# Recognition of a helical face on a TerB family protein

The surface covered by the binder was a stretch of helices and connecting loops on a tellurite resistance TerB family protein from Rhodobacterales. It combined nonpolar side chains with small polar residues and scattered charges, and a 94-residue minibinder lay against it mainly through its third helix.

Target sequence: MALFSRLRSGGGAPDTTIARAVLAPAVLTMAADGSVDRAELVQLNNVCGFSPIFGPLGPETVTRLVNEILNDLSKRGPHEVITEAAGKLSPALRETAFCFAMRIAMADGVLDDGEKAALSGTATRLELAPETFGKIVDVVAMMQRPATA

Starting binder: EREREREERRERIIERFRRRVRRILGDDDDDDDEEVFEELRRFIEELIDKYDLEDLEDFYRFYLDVYFKFRDFPNEVIDRVFELIIEMWPELRQ

Co-folded model of the target and the binder:
Amino acid sequence: MALFSRLRSGGGAPDTTIARAVLAPAVLTMAADGSVDRAELVQLNNVCGFSPIFGPLGPETVTRLVNEILNDLSKRGPHEVITEAAGKLSPALRETAFCFAMRIAMADGVLDDGEKAALSGTATRLELAPETFGKIVDVVAMMQRPATA
Amino acid sequence: EREREREERRERIIERFRRRVRRILGDDDDDDDEEVFEELRRFIEELIDKYDLEDLEDFYRFYLDVYFKFRDFPNEVIDRVFELIIEMWPELRQ
């Protein structure tokens, strides 16, 4: 194993296929109004740092994946990009992907119409049950309560 | 003539909805009711125009719209508002 790793070590990036698929819904949501909100980008970096999926990859790899997904969205549109991502994910990881998307959308404690549309379309394409969707909204909203609640 | 009857019926249904929401929200501070009522009326009319709740994507978007409209209230209050809208949806949609 170590010998084969050395044969590829000069240019091999880690396989990011699953990580990219998990991240795609969050990137779609972050870009829903045609621009990337700085608060959402900061929250994405923070959340990814604590994730067993993204933590090992590091922030430079996560940033590259974001840019690749944004490029895909510009070329193929949200429906196609999310449907392809869903096809690479187990049902459990589809739930994980939606958690990231909801968490990023709620970075400033509100959702605009573009984010709502992106989240609802994503939930449908990820085939989330309504019960699971509701649980995720509830938990993420609990996480984003202000100190004045 | 026929259109006027439909509008009058819709106004009655929305007024029933408004009264029930007020009970859920703890309704004793009512001097500003006209502004709150008009906001709720506009909100429910938008939901009716935008969504078919038998379509799953519409249901999720509807869920987010209602949740975030009432997000300053406790979750049990939000749940009761959802239940009310779902209960009255056939009448509101007519």

All structures and outcomes here were computed, and none was confirmed by experiment. Each round was compared with the template, the best design up to that point.

## Helix 3 and the positions around it

Round 1 made the binder replacements Y60G/D65N. Y60 had packed against the target's S120, A123, P130 and F133 and hydrogen-bonded to the L128 backbone, while D65 formed a salt bridge with target K116. In silico, the pair sharply lowered affinity. No reliable pose emerged, plausibly because glycine removed the ring and loosened the helix while asparagine removed the charge.

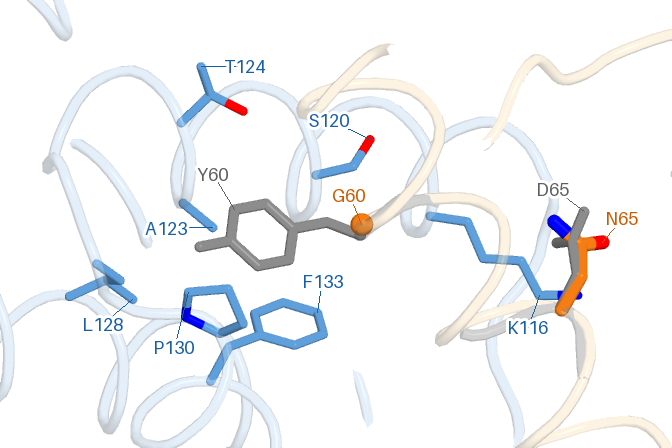
Y60G/D65N overlaid on the template's pose near target K116, S120 and F133, with old side chains gray, new ones orange and target residues blue. The close-ups each come from a single predicted structure, whose polar contacts are dashed; only those that persist from model to model count as bonds in the text.

Round 2 introduced F59N/Y60P/L64A. Beside Y60, binder F59 had grazed target P130, and L64 had rested on K116, F133 and V137. With these applied, binding was presumably much reduced. The binder could not be placed with confidence; proline probably disrupted the helix, and the smaller side chains offered less nonpolar surface.

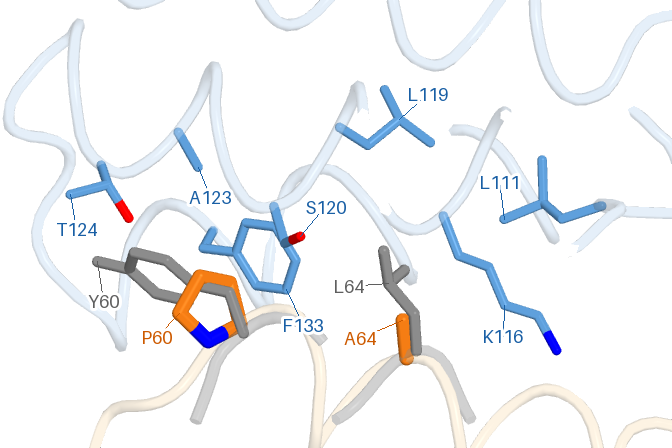
Y60P/L64A overlaid on the template's pose near target K116, S120 and F133.

Round 3 combined D58E in helix 3 with V77A in helix 4, where neither original residue had steadily touched the target. Once they were introduced, the design became a far weaker binder in the prediction. It had no dependable pose, a result the contacts did not explain.

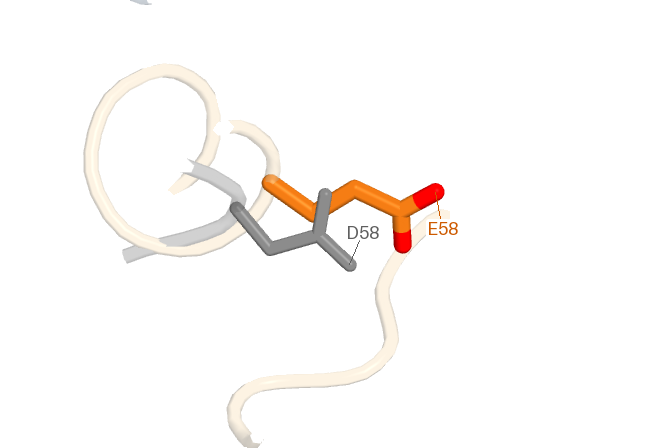
D58E, with no target residue close enough to be drawn.

Round 4 tested E57I/Y60R, changing the tyrosine along with a glutamate that had lain on target S120 and G121. The predicted outcome was a loss of binding. I57 packed on T124 instead. R60 kept the bond to the L128 backbone and added one to T124, but lacked the packing on P130, suggesting that polar bonds were a poor substitute for the ring. Binder D65 also came close to the like-charged target D113.

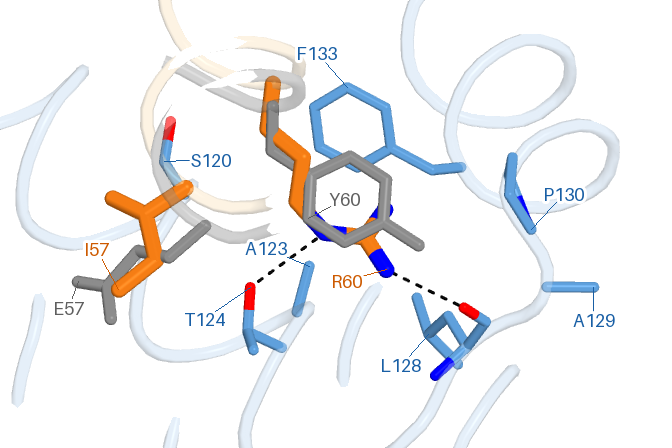
E57I/Y60R beside target S120, T124, L128 and P130.

Round 5 brought L56A/E57F/F68W. Binder L56 had brushed T124 and P130, E57 had covered S120 and G121, and F68 had packed on M106 and L111. This binder ended up binding much worse, as modelled. No credible pose remained, and the larger rings may have crowded the surface, although their effects could not be separated from that of L56A.

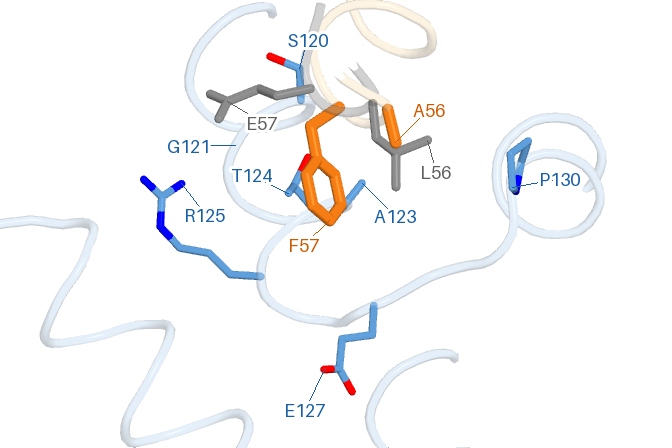
L56A/E57F overlaid on the template's pose near target S120, G121 and T124.

## The nonpolar patch and the adjoining loop

Round 6 paired L64E, at the leucine over target K116, F133 and V137, with N75L, at a loop residue that had skimmed M142 and R145. The variant showed a large drop in predicted affinity. Its placement was uncertain, but a carboxylate against F133 and V137 would probably shed water at a cost that nearby K116 could not repay.

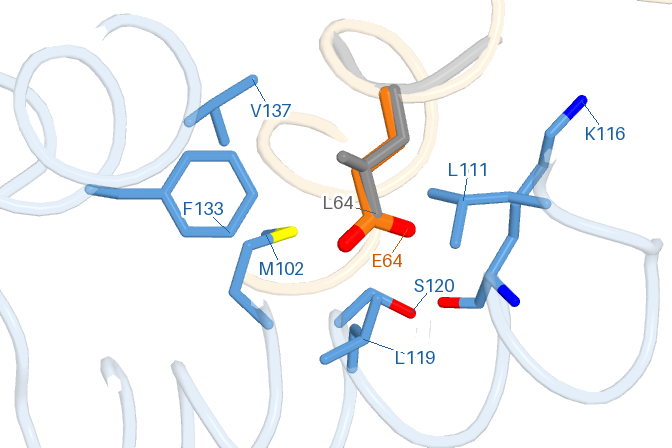
L64E overlaid on the template's pose near target K116, F133 and V137.

Round 7 applied E57L/L64V/R71S. Binder E57 and L64 had held their starting contacts, and R71 had only lightly met target G109. In silico, affinity fell steeply, leaving no trustworthy pose. Valine is nonpolar but shorter than leucine and less suited to a helix, so reach and shape may have mattered, though the other replacements could also have contributed.

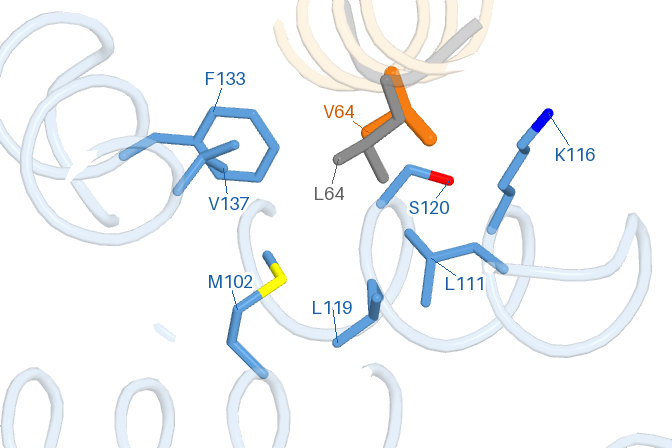
L64V overlaid on the template's pose near target L119, F133 and V137.

Round 8 made R61Q/F68M. Binder R61 had lain against A117 and S120, and F68 against M106 and L111. With both applied, binding was presumably enhanced, and the variant became the template. Q61 packed on K116 and S120 and hydrogen-bonded to the serine. M68 retained the old contacts and added V110, while L64 reached target M102. Flexible methionine may have fitted the patch better than a rigid ring, and glutamine removed a positive charge near K116; either could account for the gain.

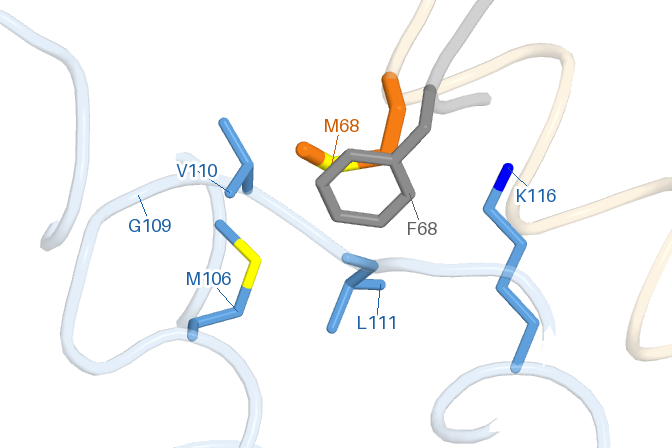
F68M beside target M106, V110 and L111.

Round 9 introduced F59Y/D72P. In the new template, F59 had no steady target contact, and D72 packed on target A149. Once these were in place, the design became a much weaker binder by prediction. Y59 grazed P130, but P72 made no lasting contact. Backbone hydrogen bonds from binder R71 and F73 to R145 vanished, as did the bond from N75 to D138, suggesting that proline had reshaped the loop.

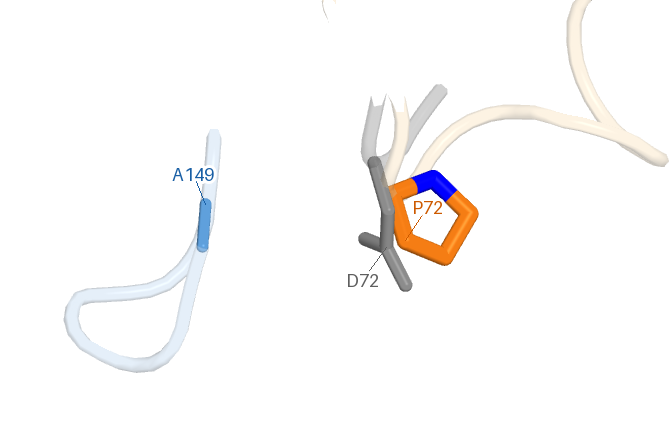
D72P beside target A149.

## Helix 4 and the edge near target P130

Round 10 combined D28T/L56Q/W89G. Binder D28 and W89 had no steady contact with the target, and L56 only brushed T124 and P130. The computed outcome was a large loss of binding. Q56 skimmed T124 and L128, while T28 and G89 stayed clear. Farther away, binder R71 lost a bond to the Q144 backbone, and N75 exchanged D138 for R145. These shifts did not identify the replacement responsible.

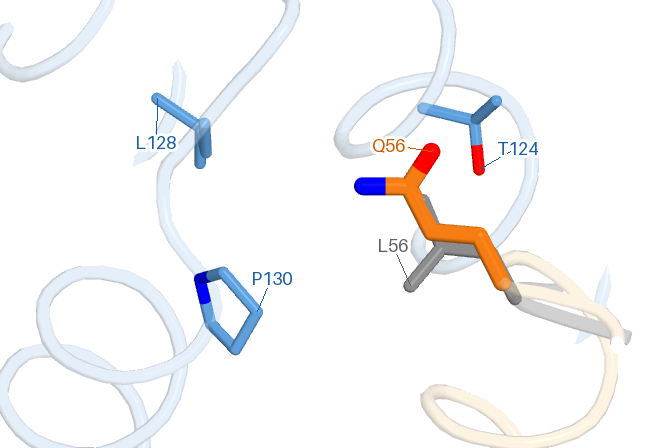
L56Q beside target T124, L128 and P130.

Round 11 tested W89G/P90E, at helix 4 residues that had both lacked steady target contacts. The binder ended up binding better in the prediction and became the template. G89 grazed P130, while E90 packed on it and hydrogen-bonded to the E131 backbone, despite that residue's like charge. Binder F59 settled on P130 and L56 on T124, although Y63 lost a bond to D138. Removing a bulky ring and a proline perhaps let this edge close against the target. Evidently W89G was not harmful in every setting.

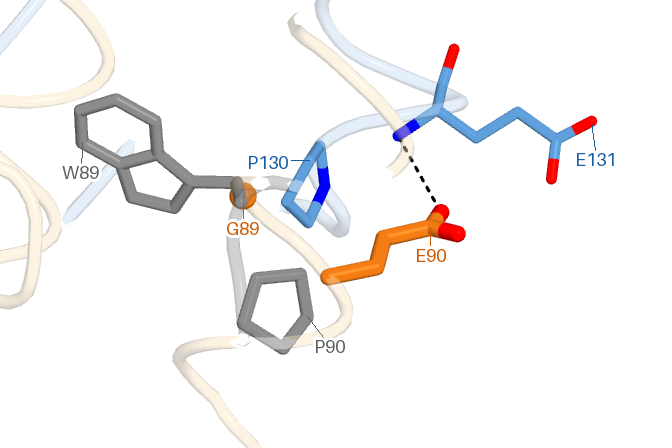
W89G/P90E beside target P130 and E131, with the old binder overlaid on the new pose.

Round 12 paired D58E with E76P, again where the original residues had no steady hold on the target. Predicted affinity was about equal, and the template was retained. Neither new side chain engaged the target, which probably explained the tolerance, though binder Q61 lost its packing on S120.

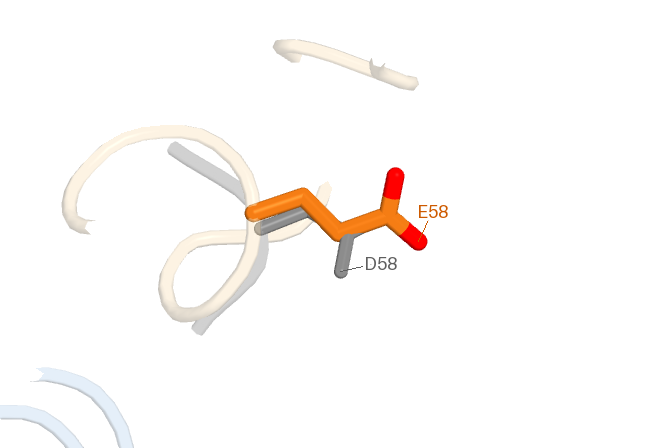
D58E, shown without target residues because none lies near enough.

## The central contacts and their rim

Round 13 made Y60H/D65Y/G89S. Binder Y60 still lay on S120, A123, P130 and F133, D65 paired with K116, and G89 grazed P130. In silico, affinity dropped greatly. H60 kept the L128 bond and added bonds to T124 but, like arginine earlier, gave up P130. Y65 lost the salt bridge, S89 only brushed P130, and binder E57 left S120 and G121. A new salt bridge from binder R93 to E131 apparently could not offset these losses.

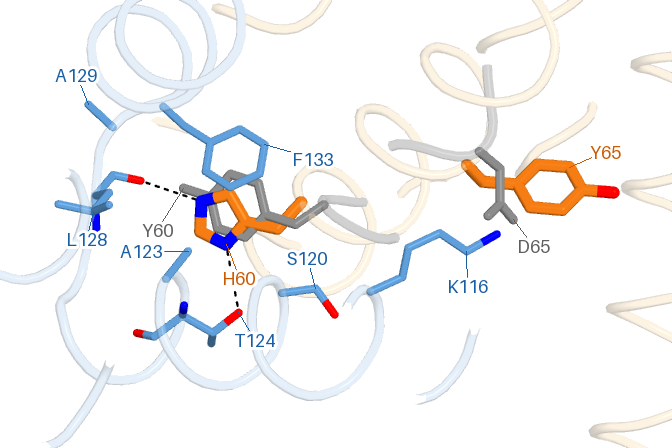
Y60H/D65Y beside target K116, S120, T124 and F133.

Round 14 applied L64W/D65Q/R71Y. Binder L64 had packed on K116, L119 and F133, D65 had paired with K116, and R71 had hydrogen-bonded to the G109 backbone. With these replacements, binding was presumably far weaker, and no convincing pose was found. Tryptophan was perhaps too large for the leucine's site, and neutral glutamine could not preserve the salt bridge.

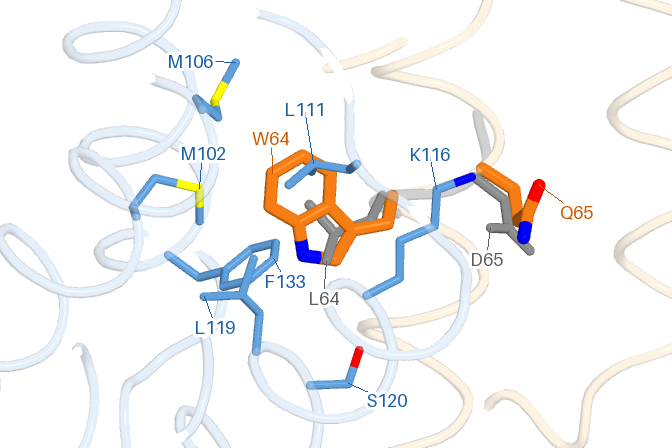
L64W/D65Q overlaid on the template's pose near target K116, L119 and F133.

Round 15 introduced L56Q/V77A/R93Q. Binder L56 had packed on T124, V77 had no steady contact, and R93 just reached P130. Once these were made, the design became a tighter binder in the prediction, and all were kept. Q56 retained T124 and hydrogen-bonded to the L128 backbone, Q93 packed on P130, and A77 stayed clear. The glutamines probably suited this rim by combining packing with polar tips. L56Q and V77A had each appeared in a poorly rated variant, so their effects seemed to depend on the surrounding sequence.

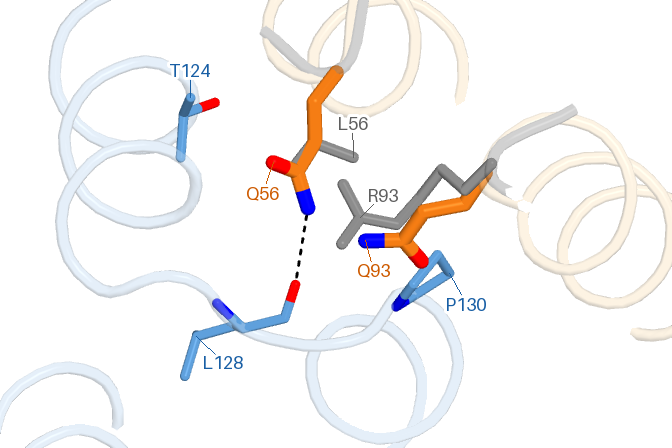
L56Q/R93Q beside target T124, L128 and P130.

## What the surface asked of a binder

The best design overall came from round 15 and carried L56Q/R61Q/F68M/V77A/W89G/P90E/R93Q. Its modelled interface was confident, and its predicted binding was far better than at the start.

Final binder: EREREREERRERIIERFRRRVRRILGDDDDDDDEEVFEELRRFIEELIDKYDLEDQEDFYQFYLDVYMKFRDFPNEAIDRVFELIIEMGEELQQ

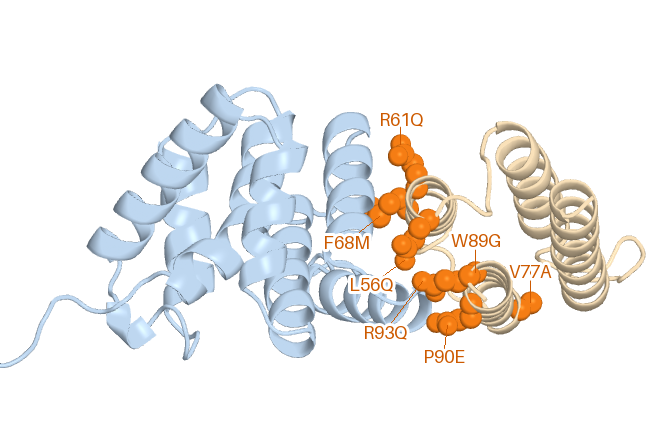
The final complex, with the target pale blue, the binder pale orange and side chains that differ from the start as orange spheres.

The predictions favored a helix 3 with tyrosine at 60, spanning target P130 and F133 and bonding to the L128 backbone, a medium-sized leucine at 64 over F133 and V137, and aspartate at 65 opposite K116. Binder Y63 and Y67 covered V137 in every description of the starting and final interfaces but were never varied. Flexible methionine suited 68, against M106, V110 and L111. At the rim, the preferred design had glutamines at 56, 61 and 93, kept E57 and R71, and gathered F59, I86 and E90 around target P130.

Because replacements always came in groups, each preference remained an inference. The predictions argued against removing the tyrosine at 60, resizing or charging 64, neutralizing 65, placing nonpolar side chains at 57, and putting proline within helix 3 or at loop position 72.